# Side-chain swaps in a nanobody against a DUF2442 protein

The target was a DUF2442 domain-containing protein from Alphaproteobacteria.

Target sequence: MFESVIKAKHIDGYKIWLTFDDGSAGEIDLTRSLKNRGGVFRPLRNMEYFKKFKIENDTLSWNNGADLAPEFLYEMLKKETKNKTNLTKHA

Starting nanobody, numbered sequentially rather than by an antibody scheme: QVQLQESGGGLVQAGGSLRLSCAASAATISTYTVGWYRQAPGKERAAAAAAYPSGTTRAADSVKGRFTISRDNAKNTVYLQMNSLKPEDTAVYYCAAKEPFMSKFDYWGQGTQVTVSS

Folding the sequences together gives this model.
Amino acid sequence: MFESVIKAKHIDGYKIWLTFDDGSAGEIDLTRSLKNRGGVFRPLRNMEYFKKFKIENDTLSWNNGADLAPEFLYEMLKKETKNKTNLTKHA
Amino acid sequence: QVQLQESGGGLVQAGGSLRLSCAASAATISTYTVGWYRQAPGKERAAAAAAYPSGTTRAADSVKGRFTISRDNAKNTVYLQMNSLKPEDTAVYYCAAKEPFMSKFDYWGQGTQVTVSS
């Protein structure tokens, strides 16, 4: 909607490093977000398939049509940063 | 399935104010992402403002400082306060809702006309 993902890099498991167009960046963990999701999200339980993400339409996307709201990812990033006090050392 | 109904549109002079309401029914809106979209004649529908379940709000640059989205979970209603209105704000305004995880807005109101005269 207003948020835009411009870069994504796989870290480990369901963790991805995201960069947004406003310069916000950090790690998110999609484990809980994907645990009970069906439909187009079910193949993401396979790690090799999960790793084949891309940036399309300003967000994380997979070839089967699964995608995540960029504002959902942004809110997750901000929540993770707040919970872990990651602001103590960032530039 | 959540149902949305806009109200509060109308004719207003430039510099005036209006408050749009988006009343939700059939489901609680508090956990949904809610957006106000507008479509001027001959133009594409565009997001004007959004309210996230976290309490975070967003607004398009063209309306920042003039439009404020707010949420009243007790009334299951989302508002758009529009101040310092300009003729360029003339459009049909739509309320839309979706689950936060999903990119697509699945629930839309019928729209309410806002006309700003000079």

All structures and outcomes reported here are computed predictions, plausible but not confirmed by measurement.

## CDR2 and the target's glutamates

The first mutant carried R58I. In the starting design, which served as the initial parent, Arg58 of CDR2 lay against target Phe2 and formed a salt bridge with target Glu3. The swap was expected to reduce affinity and was discarded. Isoleucine still touched Phe2 but had no charge to pair with Glu3, which probably accounted for the loss.

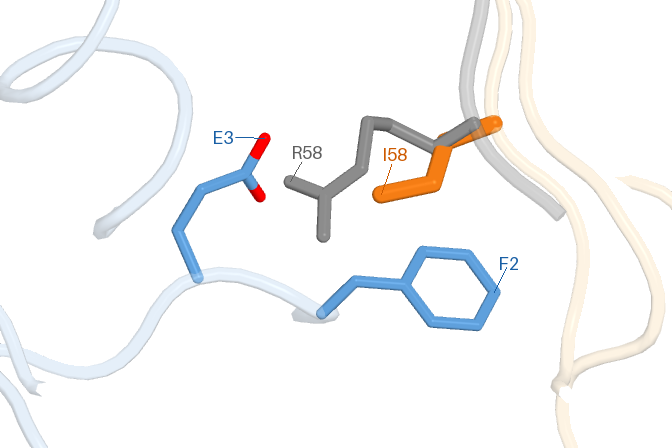
R58I beside target Phe2 and Glu3, with the old side chain in gray, the new one in orange and target residues in blue. These views use one predicted model apiece and draw its polar contacts as dashes; only those that persist from model to model count as bonds in the text.

S54R replaced a CDR2 serine that was hydrogen-bonded to Glu75 on a target helix. Predicted affinity fell, and the serine stayed. Arg54 formed a salt bridge with Glu75 but also brought its positive charge close to target Lys79. Repulsion from that lysine may have outweighed the new pairing.

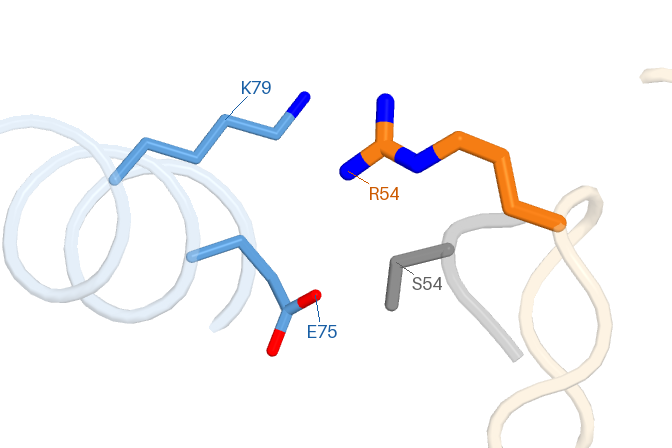
S54R with target Glu75 and Lys79.

## Target phenylalanines and the Asp67 loop

In CDR3, M102L altered a methionine that rested on target Phe41. This mutant was expected to enhance affinity and became the parent. Leucine met the same ring, so the contacts alone did not explain the gain. One possibility was that the less flexible side chain gave up less freedom on binding.

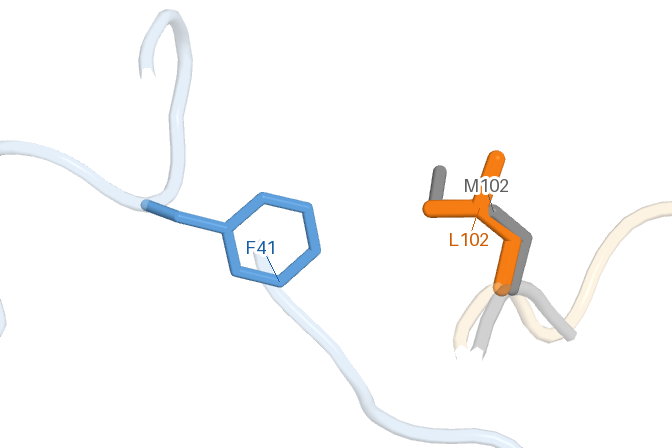
M102L next to target Phe41.

R58M put methionine in place of the binder arginine that engaged target Phe2 and Glu3. A reduction in affinity was predicted, leaving the parent unchanged. Met58 preserved the Phe2 contact without the salt bridge. Because methionine is long and flexible like arginine, the result suggested that charge mattered here as well as shape.

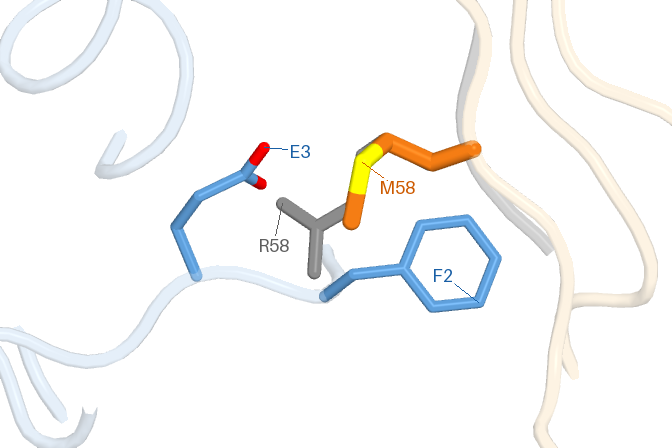
R58M with target Phe2 and Glu3.

S103T added a methyl group to a CDR3 serine that made hydrogen bonds to target Asp67 and to the backbone of target Leu68 and Ala69. The swap was expected to enhance affinity and was carried forward with Leu102. Thr103 kept the bond to Asp67 and, in place of the backbone bonds, fitted against Asp67, Leu68 and Ala69. The methyl probably improved the fit to this loop while the hydroxyl still served the aspartate.

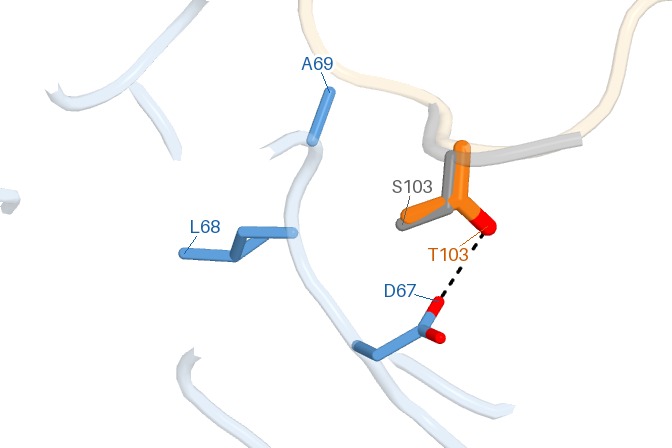
S103T at target loop residues Asp67, Leu68 and Ala69.

## The target helix around Glu75

The P100Y mutant changed a CDR3 proline that only grazed target Ala69, Glu71 and Phe72. Its computed affinity was below the parent's, so proline was retained. Tyr100 lay along target Glu71, Phe72 and Glu75 and hydrogen-bonded to Glu75. Elsewhere, however, binder Glu99 lost a salt bridge to target Arg37, and binder Thr56 lost a hydrogen bond to target Lys78. Accommodating the ring may have cost more than its contacts returned.

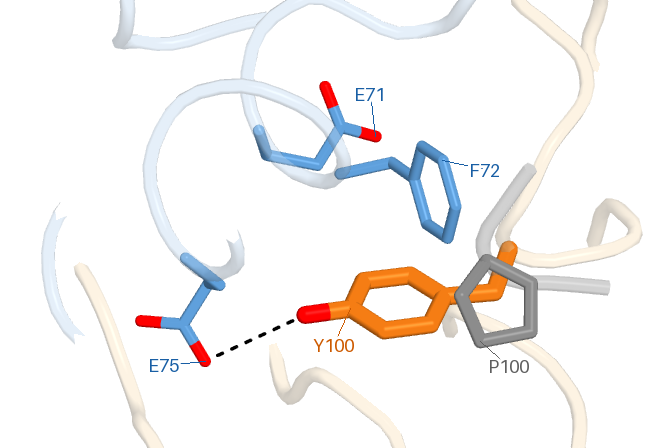
P100Y with target Glu71, Phe72 and Glu75.

T56A removed the hydroxyl of a CDR2 threonine that, in this parent, was hydrogen-bonded to target Glu75 and Lys78. Affinity was expected to stay about the same, and the swap was not adopted. Ala56 made only glancing contact with Glu75. The threonine's bonds apparently added little, as is common when water can satisfy the same groups.

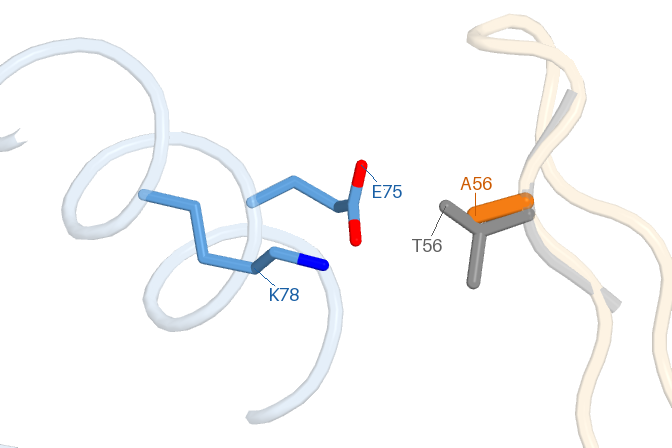
T56A near target Glu75 and Lys78.

T56I exchanged the same threonine, with its bonds to target Glu75 and Lys78, for a larger nonpolar residue. No appreciable change in affinity was predicted, and the parent stood. Ile56 reached target Tyr74, while binder Ser54 gained packing and a backbone hydrogen bond with Glu75. These additions seemed either to be minor or merely to offset what was lost.

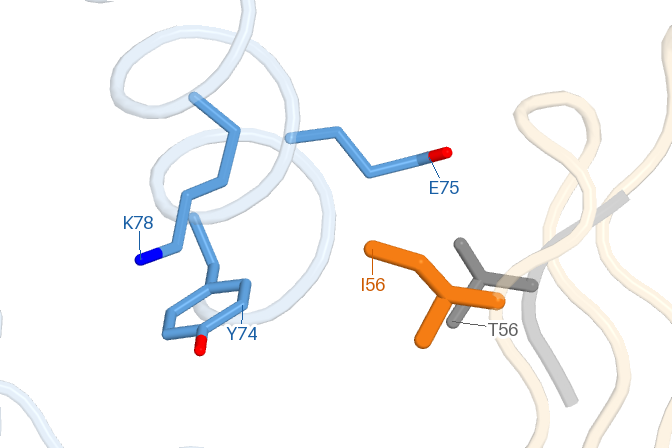
T56I with target Tyr74, Glu75 and Lys78.

## CDR3 at target Arg37 and Phe41

L102Y introduced an aromatic ring where the binder's leucine touched target Phe41. It was expected to enhance affinity, and the parent now carried Tyr102 and Thr103. The tyrosine remained against Phe41 and added a hydrogen bond to target Arg37. A ring tipped with a hydroxyl probably suited a site that offered an aromatic partner beside a polar one.

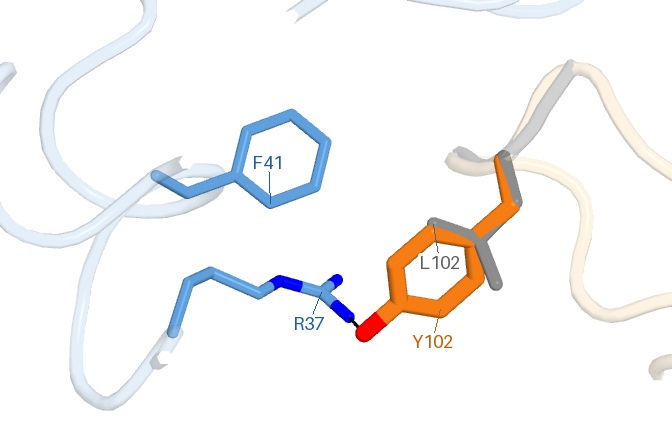
L102Y with target Arg37 and Phe41.

Y102V then placed a small branched side chain at the position that spanned target Arg37 and Phe41. The prediction was reduced affinity, and tyrosine was kept. Valine still contacted Phe41 but could not hydrogen-bond to Arg37. Binder Phe101 also lost contact with target Leu34, and binder Thr56 its bond to target Lys78. The result was consistent with a benefit from tyrosine's reach and hydroxyl.

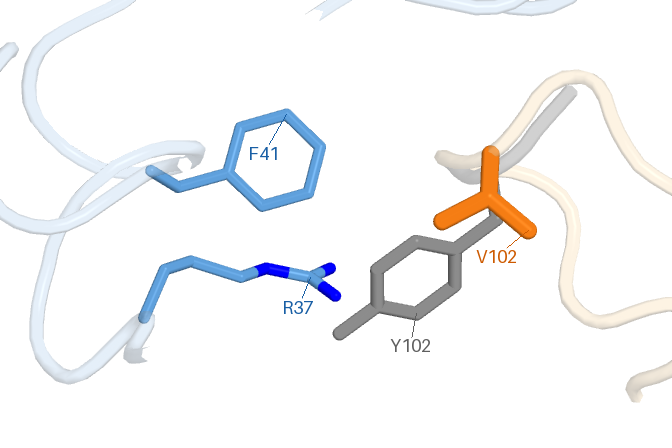
Y102V beside target Arg37 and Phe41.

## CDR2 at target Lys78 and the N-terminus

T56I was tested again in the Tyr102 parent, where Thr56 was hydrogen-bonded only to target Lys78. Modelled affinity was essentially unchanged, and threonine remained. This time the isoleucine merely brushed target Glu75, and the binder's framework residue Ala47 lost contact with target Met1. Neither that contact nor the Lys78 bond appeared to count for much.

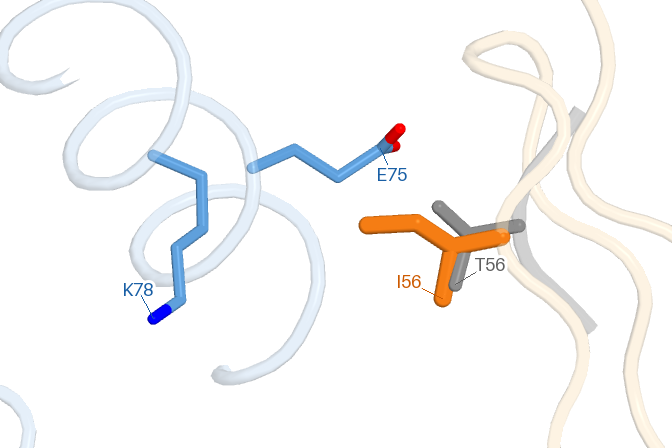
T56I near target Glu75 and Lys78.

R58Y substituted tyrosine for the binder arginine that lay on target Phe2 and paired with target Glu3. This swap was expected to reduce affinity sharply and was rejected. Tyr58 touched target Met1 and Phe2, but the salt bridge was gone and the nanobody shifted on the target. Binder Ala47 separated from Met1, and binder Ala50 from Met1 and Phe2. Every replacement of Arg58 had removed the charge, so the wider displacement probably explained the larger penalty here.

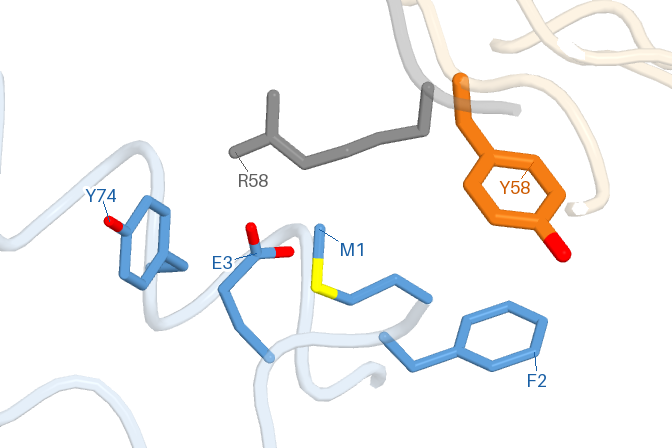
R58Y with target Met1, Phe2, Glu3 and Tyr74.

## The hydrophobic pocket and its neighboring helix

F101S removed a CDR3 ring that nestled among target Ser33, Leu34, Arg37, Phe41, Leu68 and Phe72, at a position whose backbone was hydrogen-bonded to that of target Ala69. Lower affinity was predicted, and the mutant was dropped. Ser101 kept the backbone bond, touched Phe72 and hydrogen-bonded to Arg37, but gave up the remaining packing. Binder Glu99 and Tyr102 lost their polar links to Arg37, as did binder Thr56 to target Lys78. The new hydrogen bond was probably poor compensation for a largely vacated pocket.

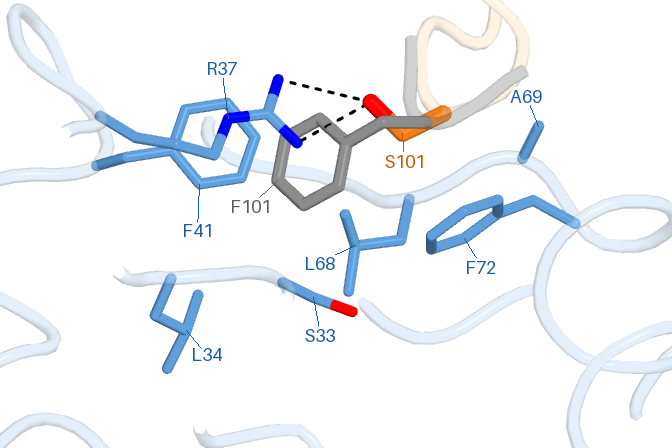
F101S among target Ser33, Leu34, Arg37, Phe41, Leu68, Ala69 and Phe72.

T56A was repeated in the current parent, whose threonine bonded to target Lys78. The expected effect on affinity was negligible, and the parent was kept. Alanine scarcely reached target Glu75. Similar results for alanine and isoleucine in different parents marked this as a seemingly tolerant position.

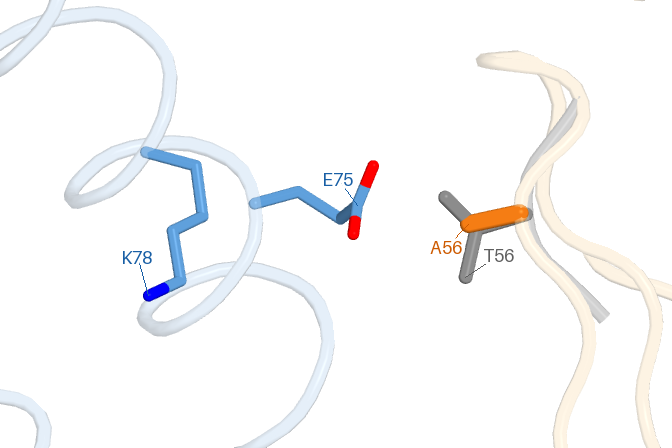
T56A with target Glu75 and Lys78.

P100L replaced the CDR3 proline, which now made only faint contact with target Ala69 and Phe72. Predicted affinity was about level with the parent's, and the swap was not carried forward. Leu100 settled against target Glu71, Phe72 and Glu75 without the losses elsewhere seen for tyrosine. Extra packing on this helix face thus appeared to be tolerated but of little value.

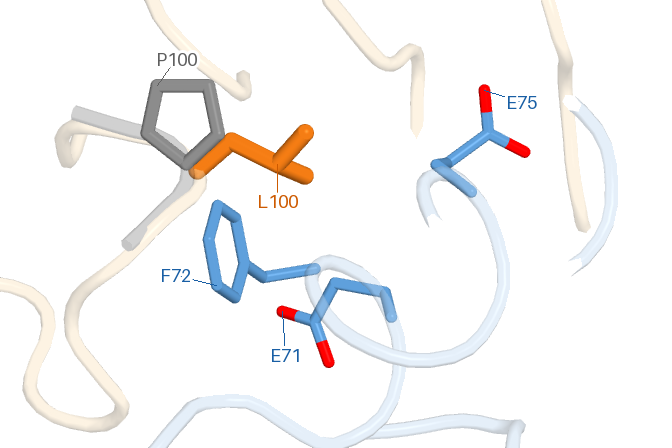
P100L beside target Glu71, Phe72 and Glu75.

## Target loops and the surfaces beside them

T103M lengthened the binder side chain that hydrogen-bonded to target Asp67 and sat against Asp67, Leu68 and Ala69. A large reduction in affinity was expected, so Thr103 stayed. Methionine touched the same residues and extended to target Thr59 and Pro70, but lost the hydrogen bond. The contacts of binder Ala47 with target Met1 and binder Thr56 with target Lys78 also disappeared. The site seemed to need a compact hydroxyl-bearing residue, perhaps because a bulky nonpolar one left Asp67 covered but unpartnered.

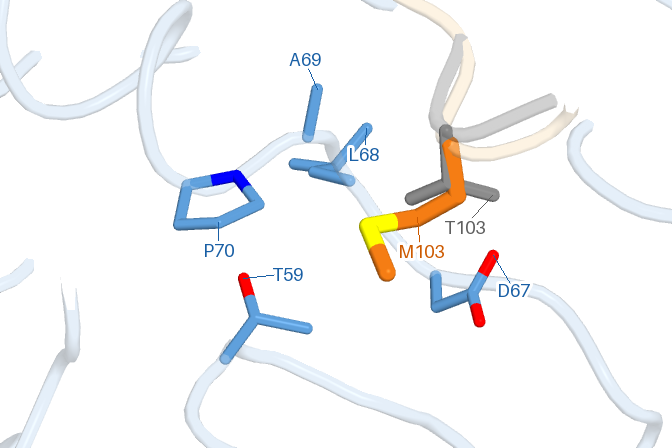
T103M with target Thr59, Asp67, Leu68, Ala69 and Pro70.

In CDR2, Y52L replaced a tyrosine that hydrogen-bonded to target Glu3 and lay against target Glu3, Glu71 and Glu75. The swap was expected to reduce affinity and was set aside. Leucine kept contact with Glu71 and Glu75 but no longer reached Glu3, and binder Thr56 lost its bond to target Lys78. As that bond had seemed dispensable, separation from Glu3 was the likelier cause.

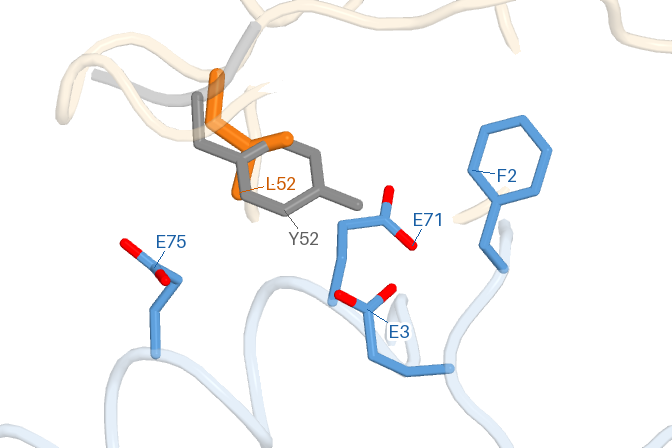
Y52L with target Phe2, Glu3, Glu71 and Glu75.

F101G deleted the binder side chain that filled the pocket formed by target Ser33, Leu34, Arg37, Phe41, Leu68 and Phe72. Computed affinity dropped steeply, and phenylalanine was retained. Glycine kept only the backbone bond to target Ala69. Binder Tyr102 gained packing against Arg37, but binder Glu99 lost its salt bridge there, and binder Thr56 its bond to target Lys78. Emptying the pocket entirely, perhaps with added loop flexibility, probably made glycine costlier than serine.

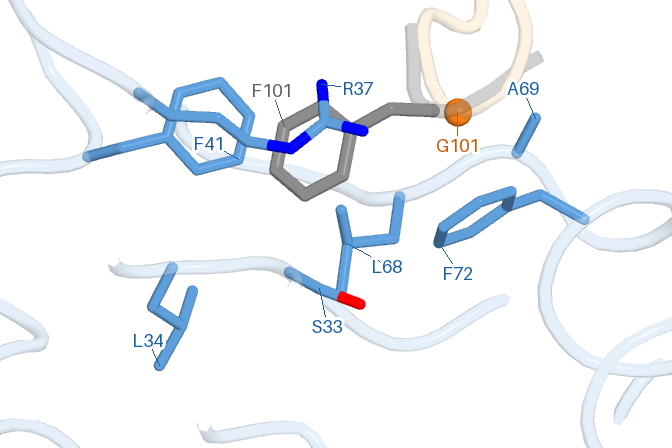
F101G among target Ser33, Leu34, Arg37, Phe41, Leu68, Ala69 and Phe72.

## The interface as a whole

The best design was M102Y+S103T, with position 102 reached by way of leucine. Together, these swaps were expected to enhance affinity greatly over the starting nanobody, and the interface was modelled with confidence.

Final sequence: QVQLQESGGGLVQAGGSLRLSCAASAATISTYTVGWYRQAPGKERAAAAAAYPSGTTRAADSVKGRFTISRDNAKNTVYLQMNSLKPEDTAVYYCAAKEPFYTKFDYWGQGTQVTVSS

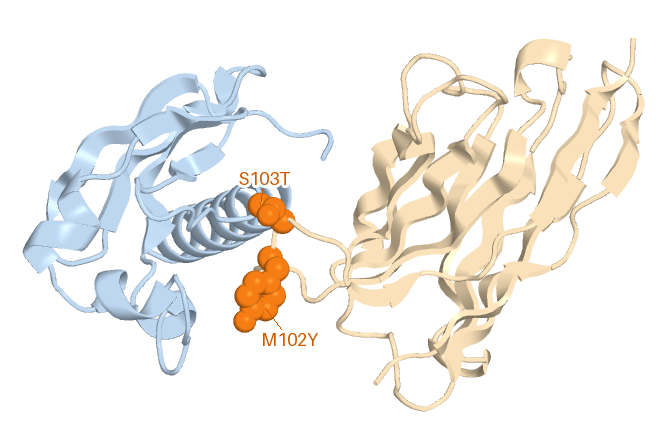
The final complex, with the target in pale blue, the binder in pale orange and the side chains that differ from the start as orange spheres.

In CDR3, the predictions favored a large hydrophobic ring at 101 to fill the pocket lined by target Leu34, Phe41, Leu68 and Phe72. Beside it they favored tyrosine at 102, reaching both target Phe41 and Arg37, and a small hydroxyl-bearing residue at 103 to bond with target Asp67, threonine more than serine. In CDR2, they favored holding target Glu3 through the hydrogen bond of Tyr52 and the positive charge of Arg58.

The predictions weighed against shrinking residues 101 or 102, removing the charge at 58, placing a long nonpolar chain at 103 or tyrosine at 100, and putting arginine at 54 near target Lys79. Position 56 accepted alanine or isoleucine, and position 100 accepted leucine, without evident benefit. Added contacts along the target's Glu75 helix did not raise predicted affinity, and the gains came from refining the CDR3 residues that followed Phe101.